Side-chain changes in a minibinder against a small secreted fungal protein

The starting design was a 67-residue minibinder of three helices, set against the strands and loops of a small secreted protein from Botryosphaeriales, possibly a single domain of it. Every statement about binding here, like every structure, came from computation rather than experiment.

Target: MRPSALQTLFALSIAGATTAQTTNDTASYLTATAIVTDTATNASALQCWQFTTPLEVPTTPGTAGALNFPFNLSTAAEYTVIPPRFDGGLHNAPQNQFVFFASGLAHVTLPHSSDEAWVVGGGNGLIVAVDTVGSGHYTNYPTDETTIALELPFENGVPPPYEVKSQGACDSRGGSQLVEG

Starting design: DKSAKYEILVQAFAAFIRRHGLEEDFEKAFEEFKKSMVFFDAEEFAITSDEDVEEFLEDVREELKRQ

The binder's first helix laid Ile8, Ala12, Ala15 and Phe16 over a target surface that included Leu105 and Trp118, while its Gln11 hydrogen-bonded to target Asp144. Phe33, in the second helix, also touched Trp118. In the following loop, binder Val38 paired its backbone with that tryptophan, and Phe39 reached target Asn124 and the loop from Cys170 to Gln177. The third helix supplied salt bridges to target Arg85 and Asp144. Each variant was made from the working design, the best up to that point, and compared with it.

1. The mutation p.Ser36Asp altered a second-helix serine that grazed target Glu116, Ala117 and Trp118. The mutant's predicted binding was diminished, and the starting design was kept. No reliable pose emerged, but a carboxylate so near Glu116 may have been repelled.

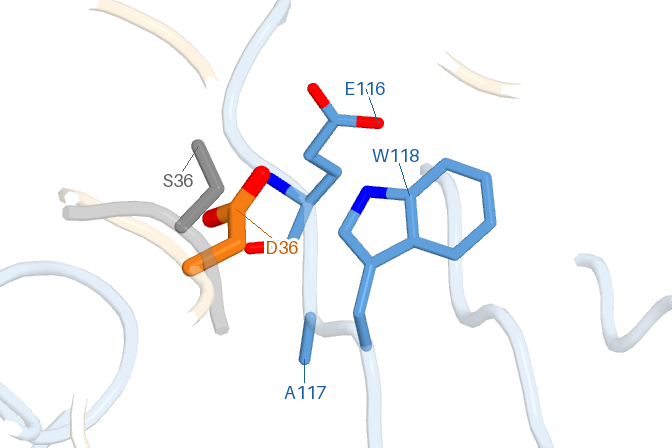
The p.Ser36Asp variant laid onto the earlier pose near target Glu116, Ala117 and Trp118, with the old side chain gray, the new one orange and target residues blue. Each close-up shows one of several predicted models, with close polar atoms joined by dashes; a bond that most other predictions lack is treated as absent in the text.

2. In the first helix, p.Phe16Tyr added a hydroxyl to a ring resting on target Trp118. Relative to the working design, this variant was predicted to bind better, and it took over that role. Tyrosine still rested on Trp118, and binder Gln11 gained a hydrogen bond to target Arg85, although binder Arg19 and Met37 lost some packing. The hydroxyl had no evident partner, so the contacts explained the gain only in part.

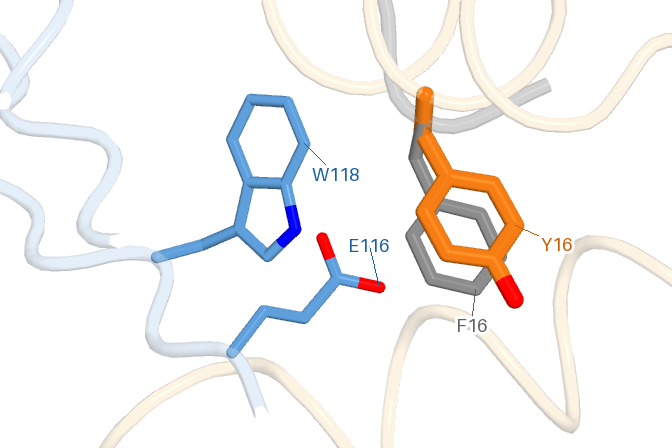
The p.Phe16Tyr site with target Glu116 and Trp118.

3. The mutations p.Lys5Val and p.Phe45Gln were made together. Lys5, in the first helix, had hydrogen-bonded to the backbone of target Gly121, and loop residue Phe45 had packed against target Val120. Given this pair, the model expected greatly diminished binding, and both were dropped. The complex could not be placed with confidence. Valine lacks lysine's donor group and glutamine lacks a nonpolar ring, so either change could have been responsible.

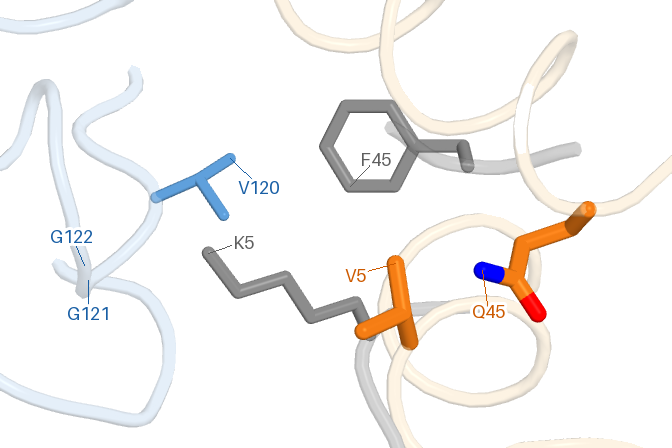
The p.Lys5Val and p.Phe45Gln sites with target Val120, Gly121 and Gly122.

4. With p.Phe39Gln, the loop lost a ring that had lain against target Asn124, Cys170 and Gly175 through Gln177. The modelled complex seemed far more loosely bound, and the variant was set aside. Glutamine kept only the packing on Asn124, and binder Gln11 lost its bond to target Arg85. Extra packing by binder Met37 and Val38 apparently could not make up for the vacated target loop.

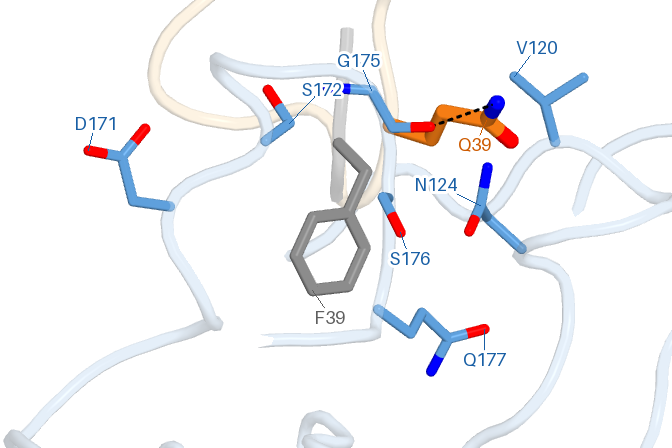
The p.Phe39Gln site with target Asn124, Ser172 and Gly175 through Gln177.

5. The next variant combined p.Gln11Tyr and p.Lys34Asn. Gln11 had packed on target Thr143 and Asp144 and hydrogen-bonded to Arg85 and the Asp144 backbone; Lys34, in the second helix, had bonded through its backbone to target Ser172. Our calculations indicated that the pair strongly disfavored complex formation, and neither was kept. No dependable pose was found. A rigid ring may have fitted the glutamine's polar niche poorly, but the two effects could not be separated.

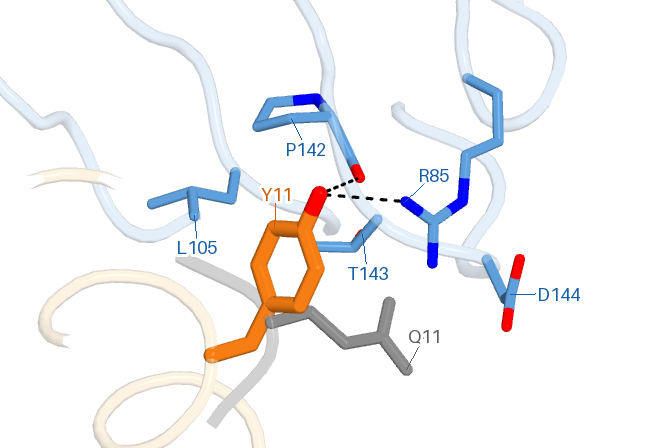
The p.Gln11Tyr site with target Arg85 and Pro142 through Asp144.

6. The mutation p.Phe39Gly removed the side chain that spanned target Asn124 and the Cys170 loop. Predicted affinity was reduced, and phenylalanine stayed. Glycine made a backbone hydrogen bond to Asn124, and binder Met37 made one to target Ser172, but the ring's packing was gone. Since glycine fared less badly than glutamine, an ill-fitting side chain may have cost more than none.

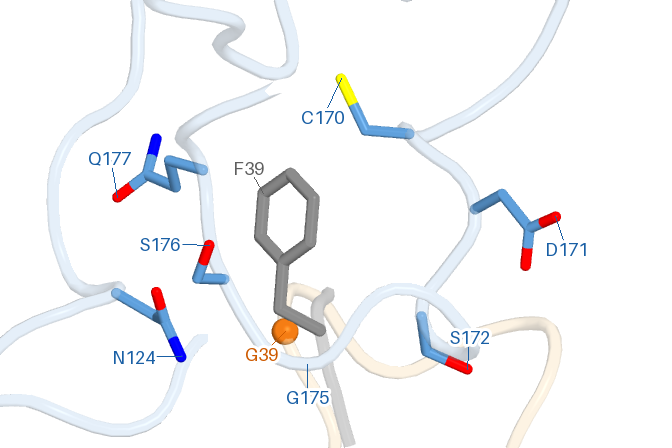
The p.Phe39Gly site with target Asn124, Cys170, Ser172 and Gln177.

7. In the second helix, p.Lys35Arg replaced a lysine that only brushed target Ser172. The mutant's computed binding was essentially preserved, and the working design stood. Arginine skimmed Asp171 and Ser172 without forming a salt bridge, as might be expected of a charge-preserving exchange at the rim.

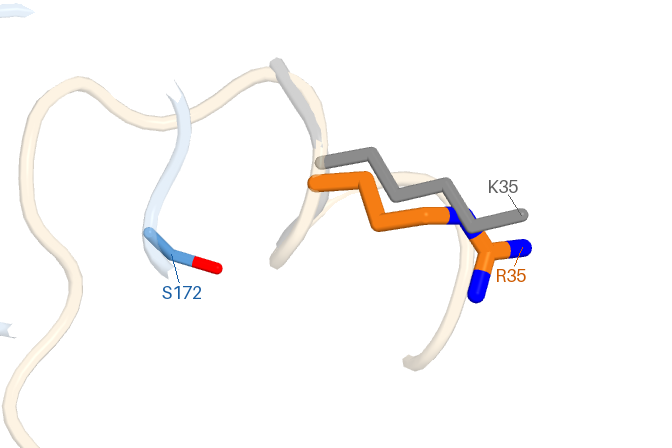
The p.Lys35Arg site with target Ser172.

8. The mutation p.Phe39Glu put an acid in place of the ring lying on target Asn124 and the Cys170 loop. Relative to the working design, the variant was predicted to bind far worse, and it was discarded. The model settled on no clear pose. Glutamate shares glutamine's length and adds a charge, which was probably costly to bury among these mostly uncharged residues.

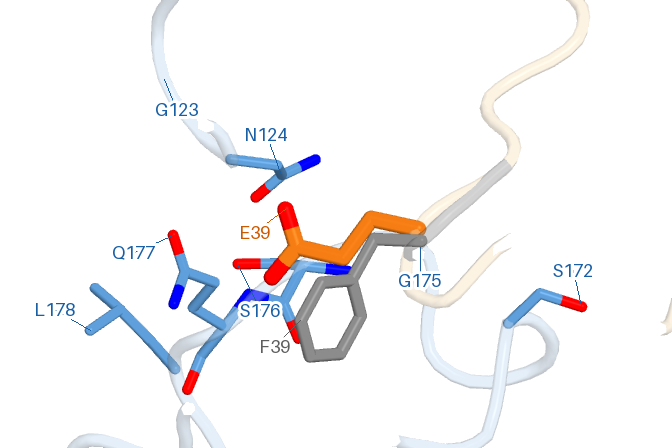
The p.Phe39Glu variant laid onto the earlier pose near target Asn124, Ser172 and Gly175 through Leu178.

9. The mutations p.Val38Arg and p.Arg66Lys came together. Val38 had packed on target Thr33, Ala117 and Val119 and paired its backbone with Trp118; Arg66, near the binder's end, had formed a salt bridge with target Asp144. Given both, the model expected diminished binding, and neither was retained. The pose shifted, with Arg38 reaching target Asp171 and the Ala169 backbone. That new salt bridge apparently did not repay the loss of the backbone pairing, the Asp144 bridge and some first-helix packing, though neither mutation could be blamed alone.

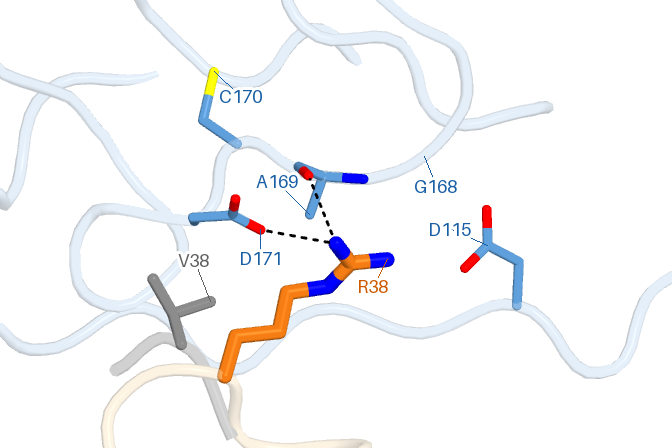
The p.Val38Arg site, with the old binder laid onto the new pose, near target Ala169, Cys170 and Asp171.

10. With p.Met37Tyr, a ring replaced a loop methionine that lightly touched target Trp118, Val120, Cys170 and Ser172. The complex seemed much more loosely bound in the model, and the mutation was dropped. No trustworthy pose resulted; the ring was perhaps too bulky for the space beside Trp118.

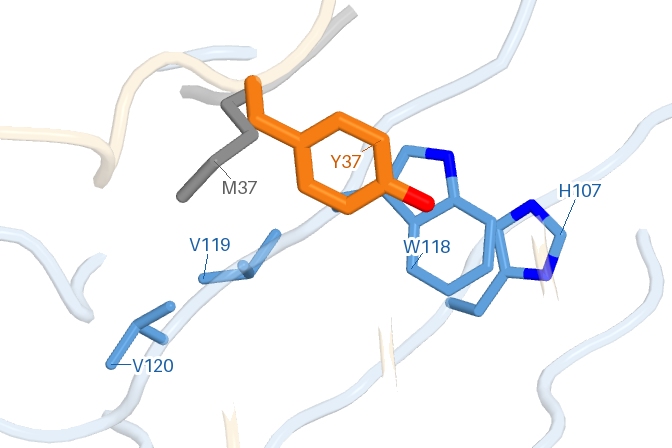
The p.Met37Tyr variant laid onto the earlier pose near target His107 and Trp118 through Val120.

11. The mutation p.Val38Thr exchanged a methyl for a hydroxyl where the binder met target Thr33, Ala117 and Val119. Our calculations indicated that it strongly disfavored complex formation, so valine remained. Threonine lay against target Asp171 instead, and the backbone pairing with Trp118 disappeared. As the two residues are similar in shape, nonpolar character probably helped hold this segment against the target strand.

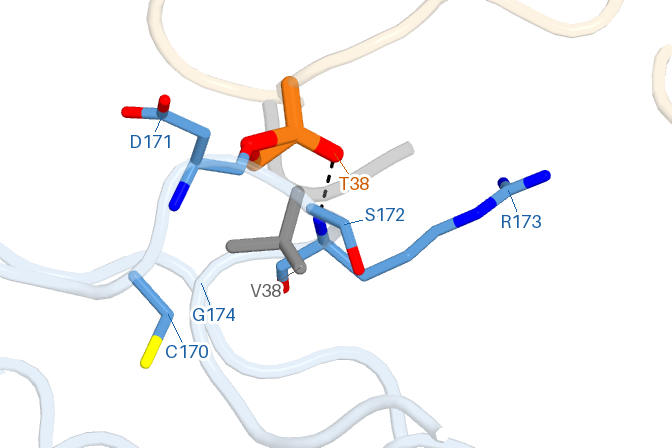
The p.Val38Thr site, with the old binder laid onto the new pose, near target Cys170 through Gly174.

12. The mutation p.Met37Val shortened the methionine that sat loosely by target Trp118 and Val120. Predicted affinity was greatly improved, and this variant became the working design. Valine packed against Trp118, although binder Lys34 lost its bond to target Ser172 and Val38 its contact with target Val119. A compact, β-branched residue favors an extended backbone and may have steadied the loop while fitting where tyrosine had not.

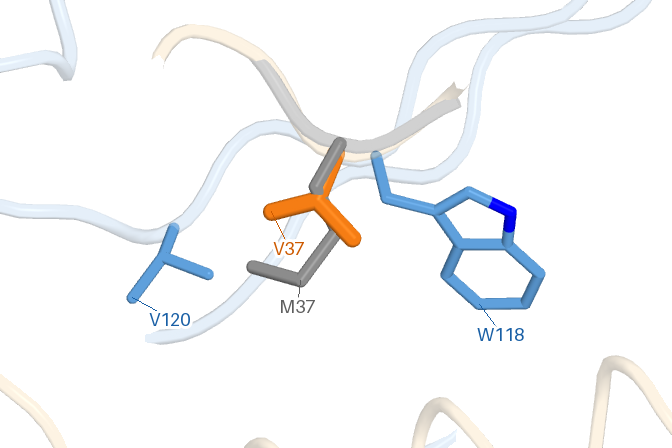
The p.Met37Val site with target Trp118 and Val120.

13. In the first helix, p.Arg19Ser truncated an arginine that by then leaned on target Thr109. The mutant's predicted binding was sharply diminished, and arginine was kept. Serine touched Trp118 in a shifted pose, and binder Ile8 left target Gly104 and Leu105. The long side chain may have helped position the helix, though its own modest contact hardly explained so large an effect.

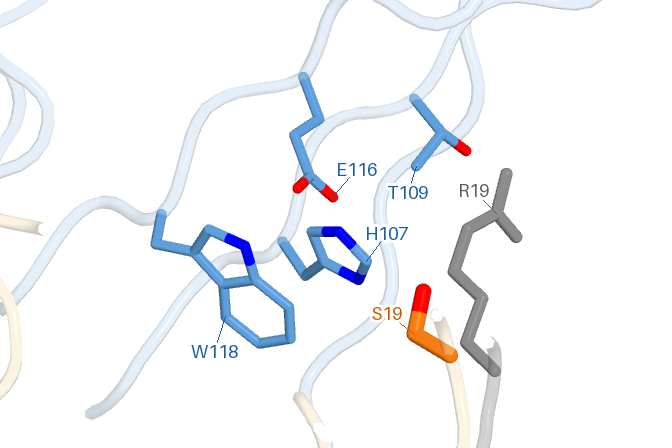
The p.Arg19Ser site with target His107, Thr109, Glu116 and Trp118.

14. The mutation p.Gln11Asn removed a methylene from the side chain linking target Arg85 and the Asp144 backbone. Relative to the working design, the variant was expected to bind much worse, and it was not adopted. Asparagine touched only Thr143 and made neither hydrogen bond, suggesting that the amide needed glutamine's reach.

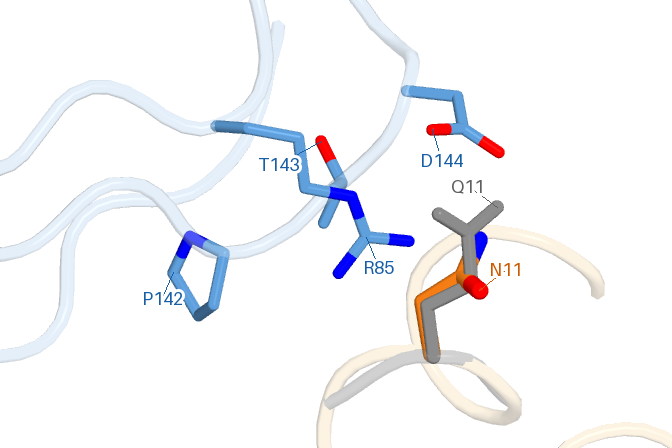
The p.Gln11Asn site with target Arg85 and Pro142 through Asp144.

15. The mutation p.Phe40Val shrank a loop residue that made only glancing contact with target Ser172. Given this change, the model expected greatly diminished binding, and phenylalanine was retained. No confident placement was obtained. Target contacts did not explain the result; the ring may have supported the binder's own loop.

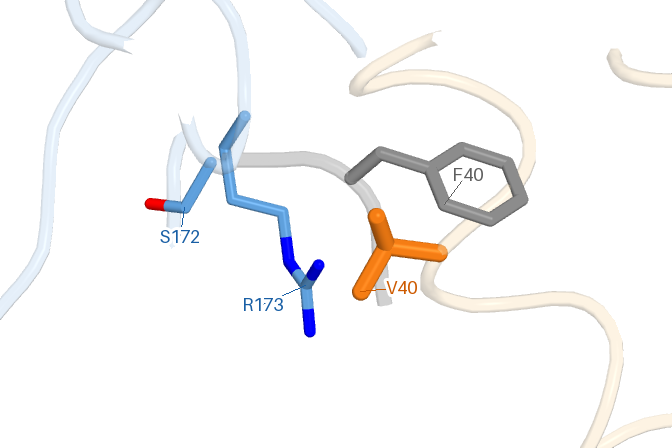
The p.Phe40Val site with target Ser172 and Arg173.

16. The next variant joined p.Phe26Leu and p.Phe39Asn. Phe26, in the second helix, had no steady target contact, whereas Phe39 lay against target Thr31, Asn124, Cys170, Ser176 and Gln177. With both mutations, the modelled complex seemed more tightly bound, and both entered the working design. Leu26 stayed clear of the target. Asn39 hydrogen-bonded to Asn124 and the Ser172 backbone and paired its own backbone with Cys170, while binder Asp41 gained contact with target Gly175. A short, neutral amide plausibly matched partners that glutamine and glutamate had missed, but Leu26 or the earlier Val37 may also have mattered.

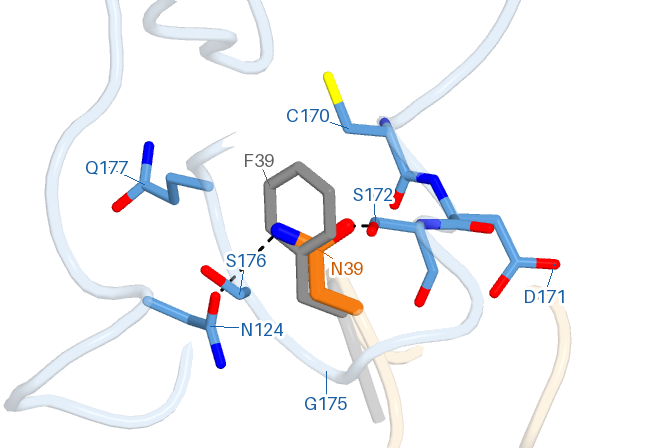
The p.Phe39Asn site with target Asn124, Cys170, Ser172 and Gly175.

17. The mutation p.Val38Lys placed a long, charged side chain on the residue whose backbone paired with target Trp118. Our calculations indicated that it strongly disfavored complex formation, and it was dropped. The pose was left unresolved. Together with the arginine and threonine variants, this suggested that the strand pairing depended on a small nonpolar residue.

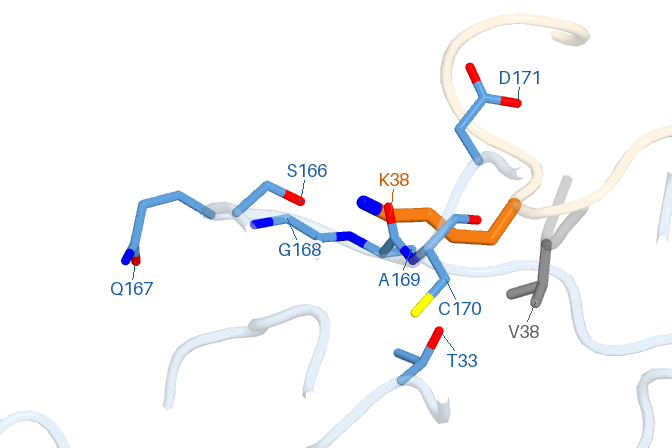
The p.Val38Lys variant laid onto the earlier pose near target Thr33 and Ser166 through Asp171.

18. In the second helix, p.Phe33Asn replaced a ring that packed against target Trp118. Predicted affinity was greatly reduced, and the working design was unchanged. The binder adopted a different pose in which Asn33 had no lasting target contact. The ring had probably helped complete the nonpolar enclosure of the tryptophan.

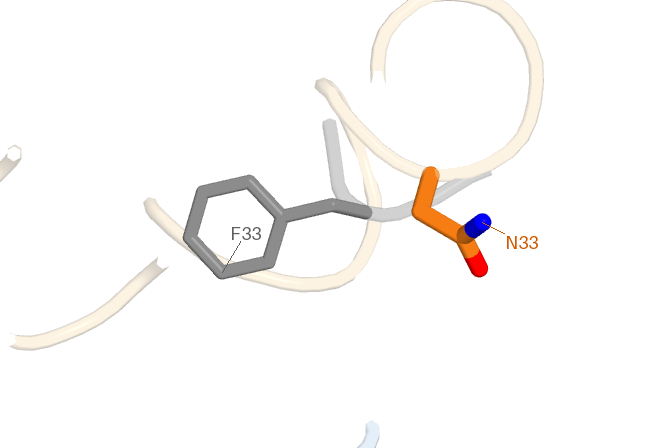
The p.Phe33Asn site, with the old binder laid onto the new pose and no target residue near enough to draw.

The best design overall was variant 16, carrying p.Phe16Tyr, p.Phe26Leu, p.Met37Val and p.Phe39Asn. It was predicted to bind far better than the starting design, with a confidently modelled interface.

Final design: DKSAKYEILVQAFAAYIRRHGLEEDLEKAFEEFKKSVVNFDAEEFAITSDEDVEEFLEDVREELKRQ

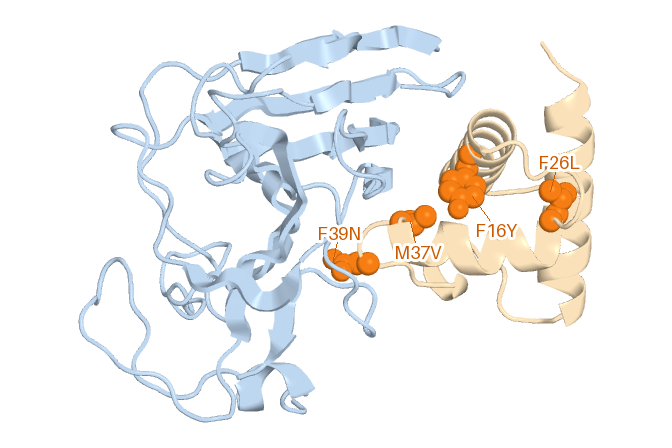
The whole final complex, with the target pale blue, the binder pale orange and side chains that differ from the start as orange spheres.

For this target, the predictions favored enclosing Trp118 with binder Ala12, Ala15, Tyr16, Phe33 and a compact Val37, while Ile8 covered target Leu105. They favored valine at binder position 38, pairing its backbone with Trp118, and glutamine at 11, long enough to link target Arg85 and Asp144. At 39, the preferred design used asparagine to bond with target Asn124 and the Cys170 loop, although it was tested only alongside Leu26. Arg19 and Phe40 were worth keeping despite their modest contacts, as was the Lys5 and Phe45 pair near target Val120, whereas position 35 tolerated lysine or arginine. The predictions disfavored aspartate at 36, a bulky ring at 37, polar or charged residues at 38, a small polar residue at 33, and glutamine, glutamate or glycine at 39.